Lecture notes: editing a minibinder against an anti-sigma factor antagonist

The target is an anti-sigma factor antagonist from the FCB group.

Target sequence: MSISTHEKDGVVILEPEGKIMGGPEATELRNRLYELISTDNKKVVIDLSHVEWMNSTGLGILISGMTSLRNNEGELKLANISEKVANLFEITKLDNVFEAYDSADDAVGSFA

Starting binder, the first reference: RYRAAFERVETYEDAVAFMERFGDAMQRTLNRMAETGPEEEYLRYDEHMLRLYAAAVNPEAFADVMRQRAAIERFLERLDAQ

Backbone model:
Amino acid sequence: MSISTHEKDGVVILEPEGKIMGGPEATELRNRLYELISTDNKKVVIDLSHVEWMNSTGLGILISGMTSLRNNEGELKLANISEKVANLFEITKLDNVFEAYDSADDAVGSFA
Amino acid sequence: RYRAAFERVETYEDAVAFMERFGDAMQRTLNRMAETGPEEEYLRYDEHMLRLYAAAVNPEAFADVMRQRAAIERFLERLDAQ
């Protein structure tokens, strides 16, 4: 499985699907993020509109990507977080750590 | 292994280093447990793992982990036994 990827206004948008729980979806997301960071992409949005759920594996991937981008003068932003994922962020106190937006276009616009 | 290293965590910076060193290995162990164990037990352990990830990026989340240190240490003992 490959993650749909496109670029808008200098921002790379990743569109993972399904459940990010340590299977192929999580592996592909991890690999794609490493590739973007290694090729000096600094503005990344992950559009979660088709992500049904994530567990600690999924969260670990997002945190690792965010940390790596911030260490390289970039940023990882999230879009279209489901109610379930938003509740997870609140419980773990990550709601003020990630920048999350109601749409991918809003997230892209925030880099301006 | 994991519990012993965690016993040395006193500061937020220690938690960052702990997760950098051990996070991937702990996650692989937890994933193997999910394949063979009861779903309810896995969900409780997964929550502890989530809190450890958060503790390495948010000092307030780190403080939460330290307030429940005994529960985290029991979780890490369980991972060590795998």

The structures and every effect on binding reported here were computed, not measured in an experiment.

1. The first candidate carried the edits D46T and Y53W, both in the binder's third helix. In the reference, D46 hydrogen-bonded to the side chain and backbone of target S56 and packed against it, while Y53 packed on target S56 and G60. The pair was predicted to weaken binding greatly, so the reference stayed as it was. The model could not place the edited binder reliably, which leaves no new contacts to read. A likely reason is that threonine lacks the negative charge that aspartate offered S56, though the bulkier tryptophan may have contributed.

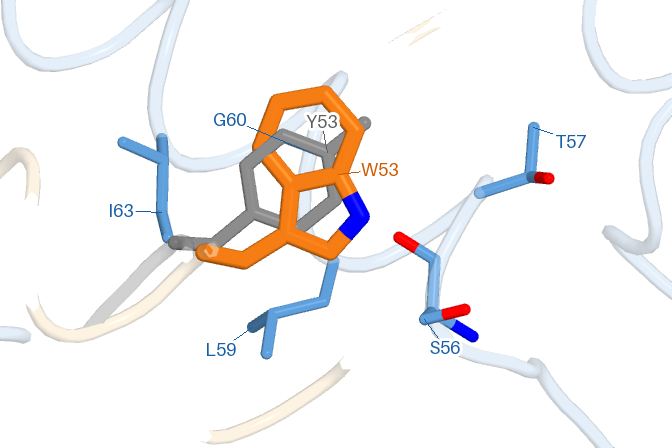
Close-up of Y53W, with the old side chain in gray, the new one in orange and target residues S56, T57, L59, G60 and I63 in blue. Here and below, any dashes link polar atoms that lie close in one sampled model; the text counts only contacts that most of the models share.

2. Next came Q27I in helix 2 and A54D in helix 3. Q27 hydrogen-bonded to target S56 and T57 and packed on both; A54 was a small nonpolar contact for target T92 and L94. This candidate was predicted to bind much worse than the reference, which was kept. Again no dependable placement emerged. Isoleucine cannot form the side-chain hydrogen bonds that glutamine made, and aspartate puts a charge beside L94; either change, or both, could account for the loss.

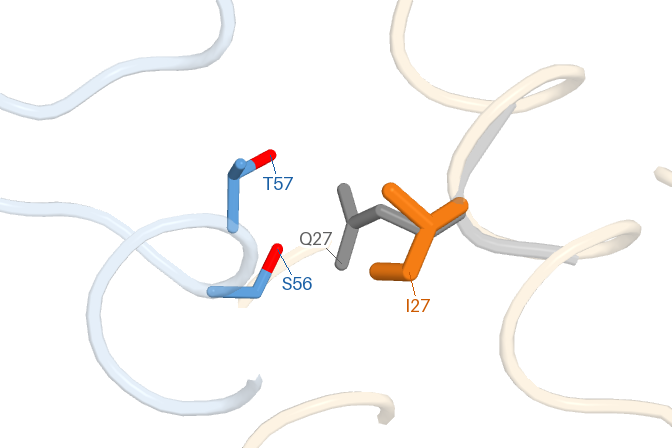
Close-up of Q27I, laid onto the earlier design's pose, with target residues S56 and T57.

3. The third candidate combined M49I in helix 3 with E60Y in helix 4. M49 packed on target S56, and E60 sat at the edge of the interface, only lightly in contact with target K93. Binding was predicted to be heavily impaired, and the reference did not change. With no trustworthy pose, the contacts cannot say which edit mattered more. One possibility is that branched isoleucine fits less easily than slender, flexible methionine.

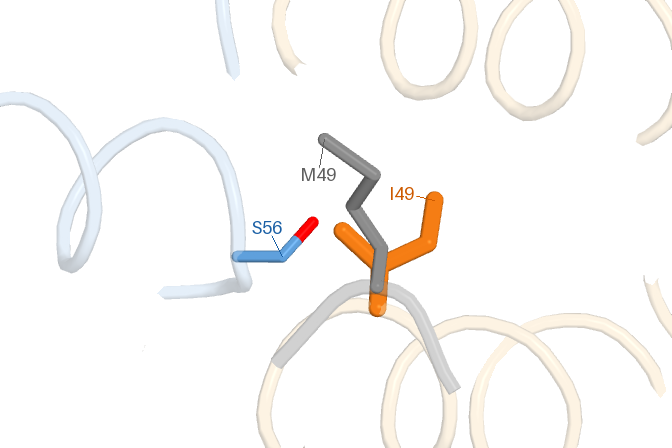
Close-up of M49I, with target residue S56.

4. Here the edits were Y53F, which removes only a hydroxyl from the ring that packed on target S56 and G60, and D64T in helix 4, where D64 formed a salt bridge with target K93. The candidate was predicted to bind worse, though not drastically so, and the reference was retained. F53 kept the same packing. T64 made only slight contact with K93, and binder R67 no longer lay close to that lysine. The lost salt bridge is the clearest visible cost, since threonine carries no charge to pair with K93.

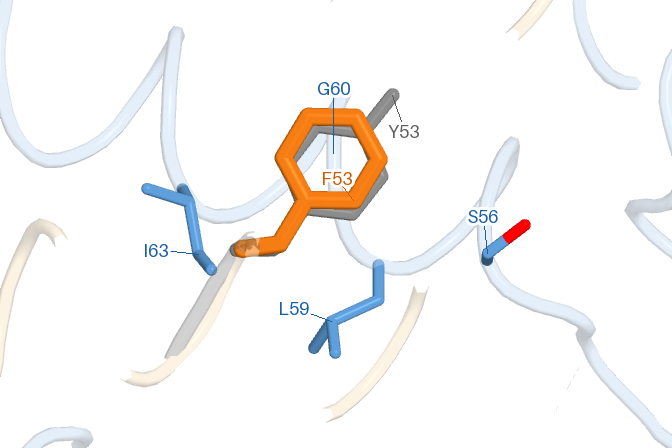
Close-up of Y53F, with target residues S56, L59, G60 and I63.

5. This candidate paired N31E in helix 2 with E60D in helix 4. N31 hydrogen-bonded to target T57, and E60 lightly touched target K93. Predicted binding was essentially unchanged, so the edits were not carried forward. E31 still hydrogen-bonded to T57, and D60 still had a light contact with K93. Both new side chains are polar, and D60 keeps the negative charge near the lysine, which probably explains why so little changed.

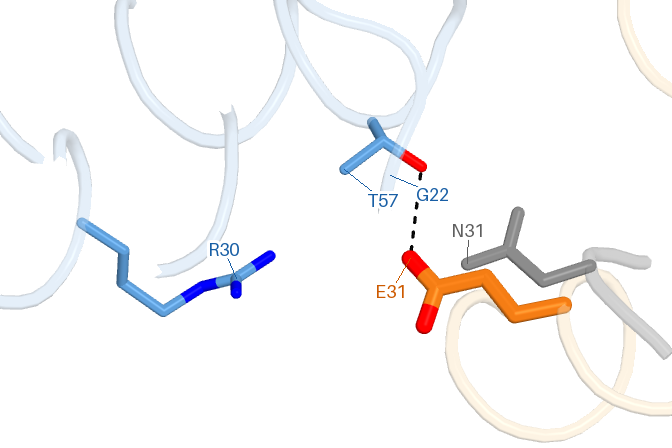
Close-up of N31E, with target residues G22, R30 and T57.

6. The edits were D46E and A54V, both in helix 3. D46 held target S56 through hydrogen bonds and packing, and A54 packed on target T92 and L94. The outcome was a large predicted weakening of binding, and the reference stood. The model gave no reliable placement to examine. Glutamate keeps the charge of aspartate but is longer, and valine is bulkier than alanine, so a problem of size at one or both positions is a reasonable inference.

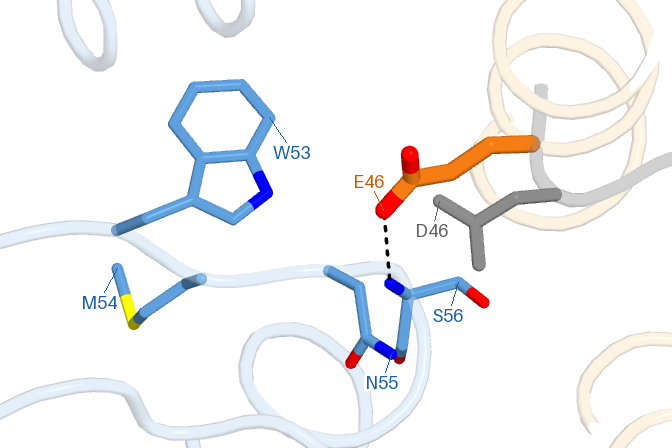
Close-up of D46E, with target residues W53, M54, N55 and S56.

7. M49E and A54F were tried together. M49 packed on target S56, and A54 on target T92 and L94. This candidate was predicted to bind far worse, and the reference was left alone. Its pose was too uncertain for contacts to be assigned. The edits exchange a flexible nonpolar side chain for a charged one and a very small side chain for a large ring; crowding at 54 is one plausible cause, but the two effects cannot be separated.

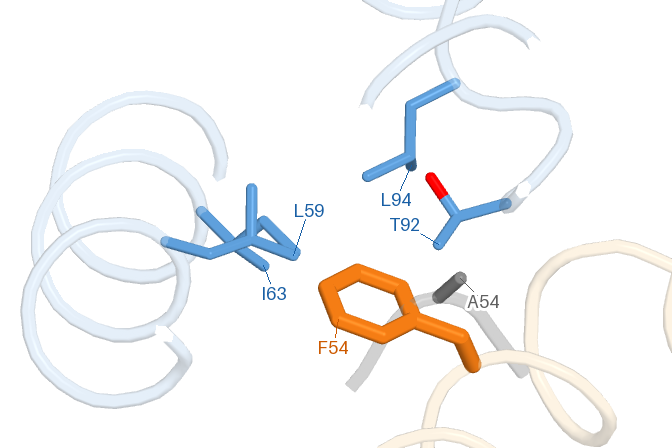
Close-up of A54F, laid onto the earlier design's pose, with target residues L59, I63, T92 and L94.

8. The next pair was Y53Q and A56R, again in helix 3. Y53 packed on target S56 and G60, whereas A56 had no lasting contact with the target. Together they were predicted to strengthen binding greatly, and this candidate became the new reference. Q53 packed on G60 alone. R56 hydrogen-bonded to the backbone of G60 and to S64, and packed on I63. Arginine's long, polar side chain probably helped by making contacts that alanine could not, although the share due to Y53Q is unknown.

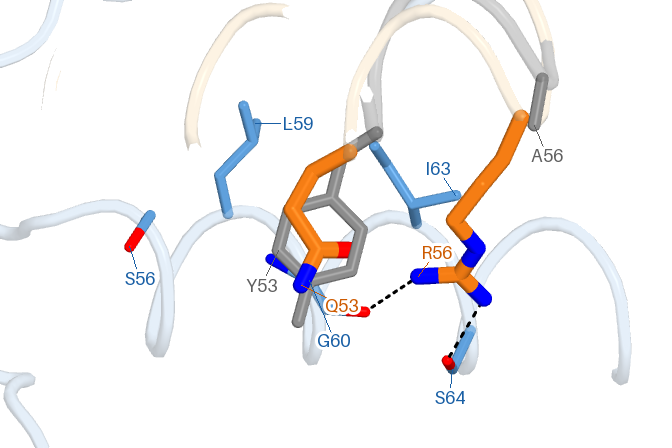
Close-up of Y53Q and A56R, with target residues S56, L59, G60, I63 and S64.

9. Against the new reference, the edits were Y42F and M49F in helix 3. Y42 hydrogen-bonded to target N55, and M49 packed on target S56. The candidate was predicted to bind worse, and the reference was kept. F42 had no lasting contact with the target, while F49 still packed on S56. Elsewhere, D46 gained packing on N55 and S56, but Q27 lost its packing on S56 and A54 its packing on T92. Phenylalanine has no hydroxyl with which to keep the hydrogen bond to N55, a likely part of the loss.

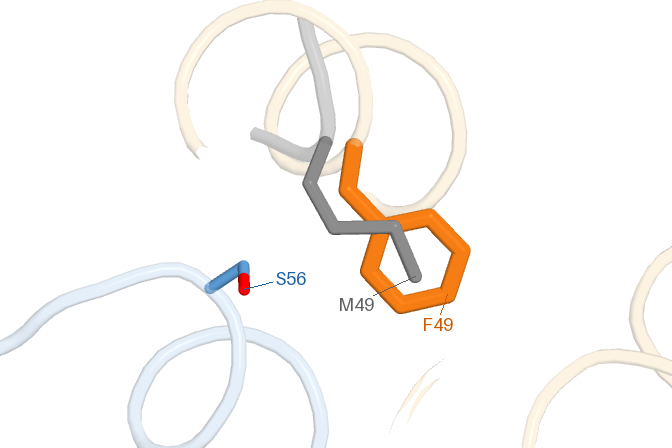
Close-up of M49F, with target residue S56.

10. This candidate carried D46W in helix 3 and A61V in helix 4. D46 hydrogen-bonded to the side chain and backbone of target S56, and A61 made only a faint contact with target T92. Binding was predicted to be much weaker, so neither edit was adopted. W46 packed on target W53 and N55 instead, and V61 packed on K93. E60 gained a salt bridge with K93 and Q27 a hydrogen bond to the backbone of T57, but R56 lost its hydrogen bond to the backbone of G60. Tryptophan's packing probably did not replace the aspartate's hydrogen bonds to S56.

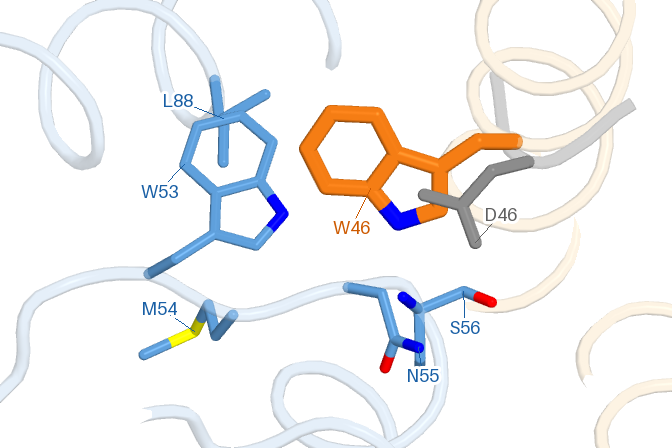
Close-up of D46W, with target residues W53, M54, N55, S56 and L88.

11. Q53D and A54E placed two acidic side chains next to each other in helix 3. Q53 packed on target G60, and A54 on target T92 and L94. The pair was predicted to impair binding severely, and the reference remained in place. No reliable pose was obtained. Both edits introduce negative charge, and glutamate is also much larger than alanine, so this surface probably tolerates neither change easily, at least in combination.

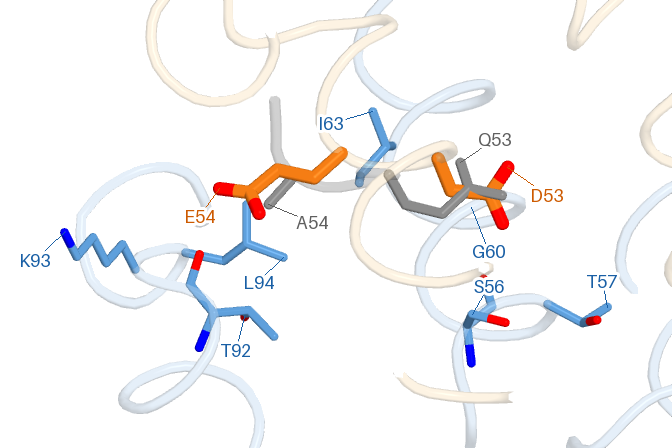
Close-up of Q53D and A54E, with target residues S56, T57, G60, I63, T92, K93 and L94.

12. The edits were D14E in helix 2, at a position without lasting target contact, and L50M in helix 3, where L50 packed on target S56, L59 and L88. The candidate was predicted to bind better and became the new reference. E14 still did not touch the target. M50 kept all three of leucine's contacts and added N55 and T92. Methionine's longer, flexible nonpolar side chain is the likelier source of the gain, though D14E was not tested alone.

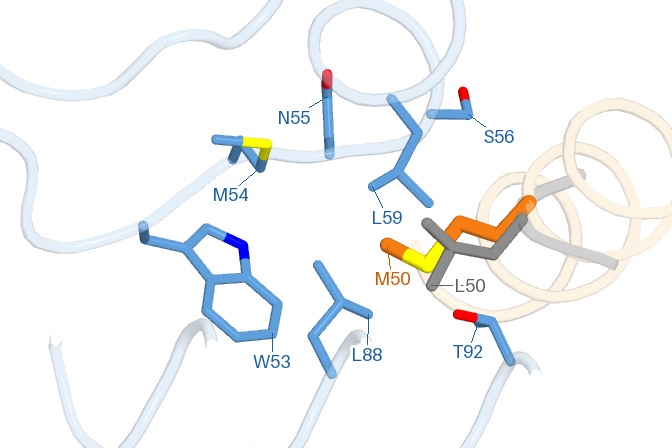
Close-up of L50M, with target residues W53, M54, N55, S56, L59, L88 and T92.

13. G37I, in a loop, and M66Q, in helix 4, both changed residues with no lasting target contact. Together they were predicted to improve binding, and the candidate became the new reference. Neither I37 nor Q66 gained a contact with the target, so the interface does not explain the improvement. An effect on the binder's own fold is possible, but nothing here demonstrates it.

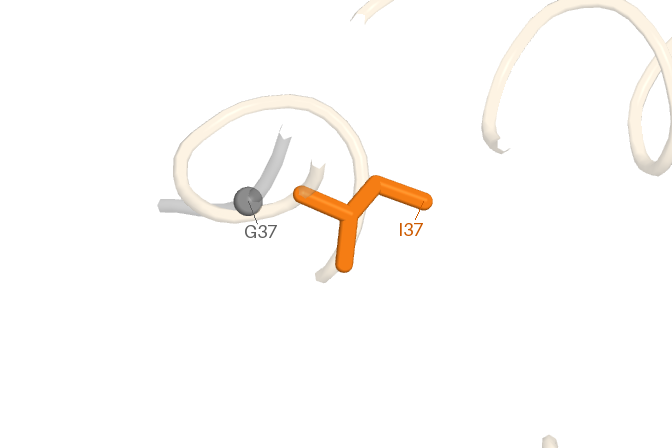
Close-up of G37I, where no target residue is close enough to be drawn.

14. In this candidate N31Y in helix 2 was combined with A54T in helix 3. N31 hydrogen-bonded to target T57, and A54 packed on target T92 and L94. It was predicted to bind worse, and the reference was unchanged. Y31 packed on target G22 and G23 rather than bonding to T57. T54 hydrogen-bonded to the backbone of T92 and still packed on L94. Q27 gained a hydrogen bond to the backbone of S56, while M49 lost its packing there. The new contacts apparently did not repay the old ones; the large ring at 31 may have shifted the fit.

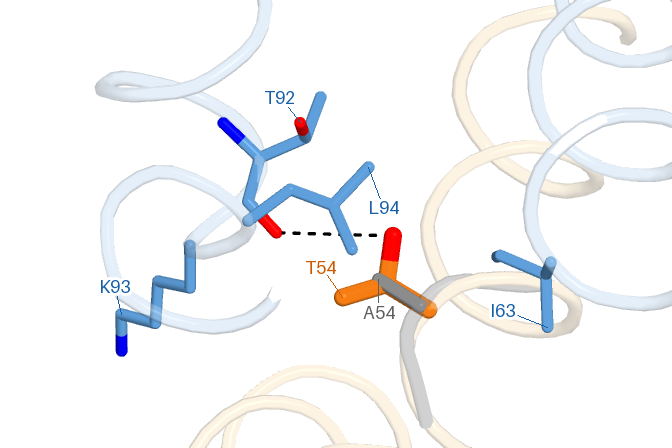
Close-up of A54T, with target residues I63, T92, K93 and L94.

15. R56L and V57F changed neighbors in helix 3. R56 hydrogen-bonded to target S64 and the backbone of G60 and packed on I63; V57 packed on target I63, M66 and V97. The prediction was a large loss of binding, and the reference was retained. L56 had no lasting target contact, whereas F57 kept all of valine's packing. Q53 moved its packing from G60 to S56 and hydrogen-bonded to the S56 backbone, A54 lost T92, and D64 packed on K93 without its salt bridge. Leucine cannot form arginine's hydrogen bonds, which probably accounts for part of the loss.

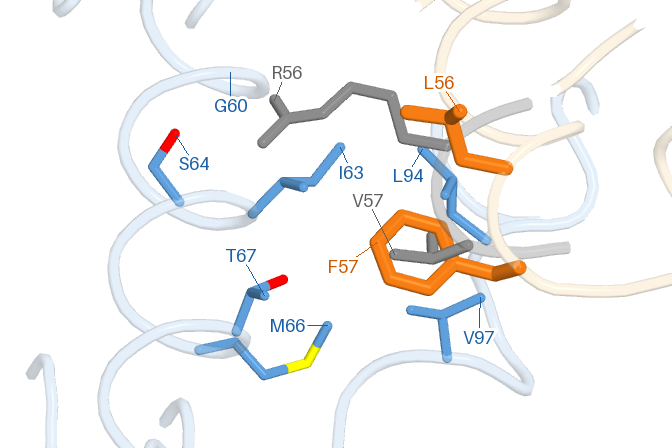
Close-up of V57F and R56L, with target residues G60, I63, S64, M66, T67, L94 and V97.

16. The edits were M50Q in helix 3 and A61F in helix 4. M50 packed on target N55, S56, L59, L88 and T92, while A61 lightly touched T92 and K93. This candidate was predicted to bind far worse than the reference, which stayed. Q50 packed only on S56 and L59. F61 packed on T92 and K93, but A54 lost its contact with T92. A polar glutamine is probably a poor match for the nonpolar L59 and L88.

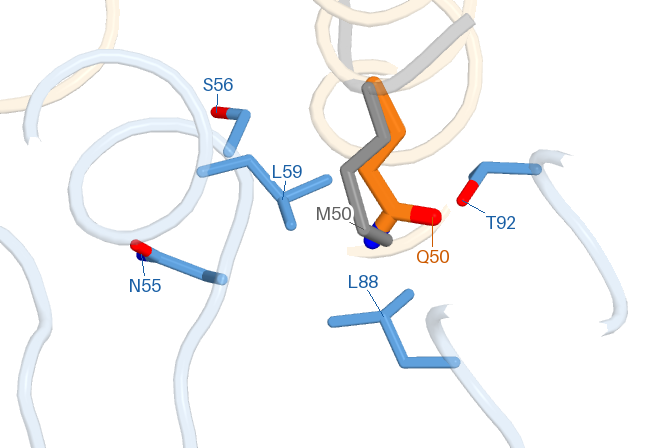
Close-up of M50Q, with target residues N55, S56, L59, L88 and T92.

17. Q27T in helix 2 and D46H in helix 3 both altered contacts with target S56. Q27 hydrogen-bonded to and packed on S56 and T57; D46 hydrogen-bonded to the S56 side chain and backbone and packed on N55. Predicted binding fell sharply, and the reference was kept. T27 still hydrogen-bonded to S56 and packed on T57, but H46 packed on target W53 and N55 without bonding to S56. N31 gained hydrogen bonds to N55 and the backbone of M21, and Q53 one to the backbone of S56, while Y42 lost its bond to N55, M50 its packing on N55 and Q53 its packing on G60. The missing D46 bonds are a likely cost.

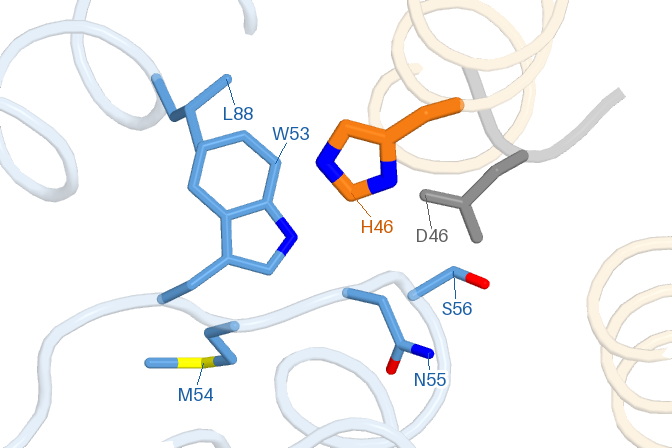
Close-up of D46H, with target residues W53, M54, N55, S56 and L88.

18. E60Q and A61G changed adjacent residues in helix 4. E60 lightly touched target K93, and A61 did the same with T92 and K93. The candidate was predicted to bind worse, so the reference was not replaced. Q60 packed on K93, but G61 had no lasting target contact. Glutamine lacks the negative charge that glutamate holds near the lysine, a plausible reason, though the loss of alanine's side chain may also matter.

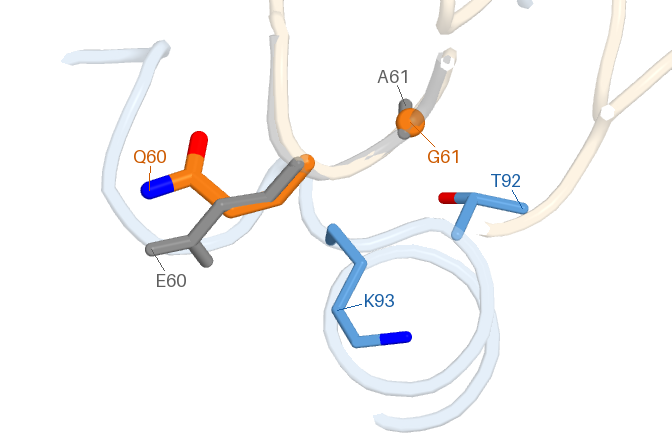
Close-up of E60Q and A61G, with target residues T92 and K93.

The overall best was the reference set by candidate 13, which carried D14E, G37I, L50M, Y53Q, A56R and M66Q. It was predicted to bind far better than the starting design.

Final binder sequence: RYRAAFERVETYEEAVAFMERFGDAMQRTLNRMAETIPEEEYLRYDEHMMRLQAARVNPEAFADVQRQRAAIERFLERLDAQ

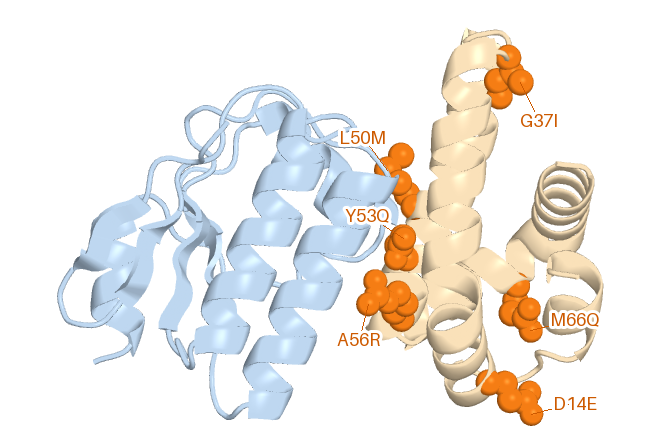
The whole final complex, with the target in pale blue, the binder in pale orange and the side chains that differ from the start as orange spheres.

What this target wants from a binder, as far as the predictions show, is a third helix that combines polar and nonpolar contacts. Position 46 favors aspartate, which hydrogen-bonds to target S56: threonine, glutamate, tryptophan and histidine all came with large predicted losses, though always beside a second edit. Q27 supports the same region with polar contacts to S56 and T57, and Y42 adds a hydrogen bond to N55. Position 31 seems to accept a polar side chain, either asparagine or glutamate.

For the nonpolar contacts, the predictions favor methionine at 50, reaching L59 and L88, and methionine at 49 beside S56. Position 54 favors small alanine: aspartate, glutamate, valine, phenylalanine and threonine all appeared in weaker candidates, threonine in a milder case. Valine at 57 packs on I63, M66 and V97; phenylalanine kept those contacts, but its own effect remains unclear.

Arginine at 56 is favored for its hydrogen bonds to S64 and the G60 backbone, with glutamine beside it at 53, although their separate contributions are unknown. Near K93, negative charge suits position 64 and probably position 60. The predictions advise against bulk or charge at 54, loss of the aspartate at 46 and a polar side chain at 50. They also leave a caution: the paired edits at 37 and 66 helped without touching the target, so contacts alone do not account for every gain.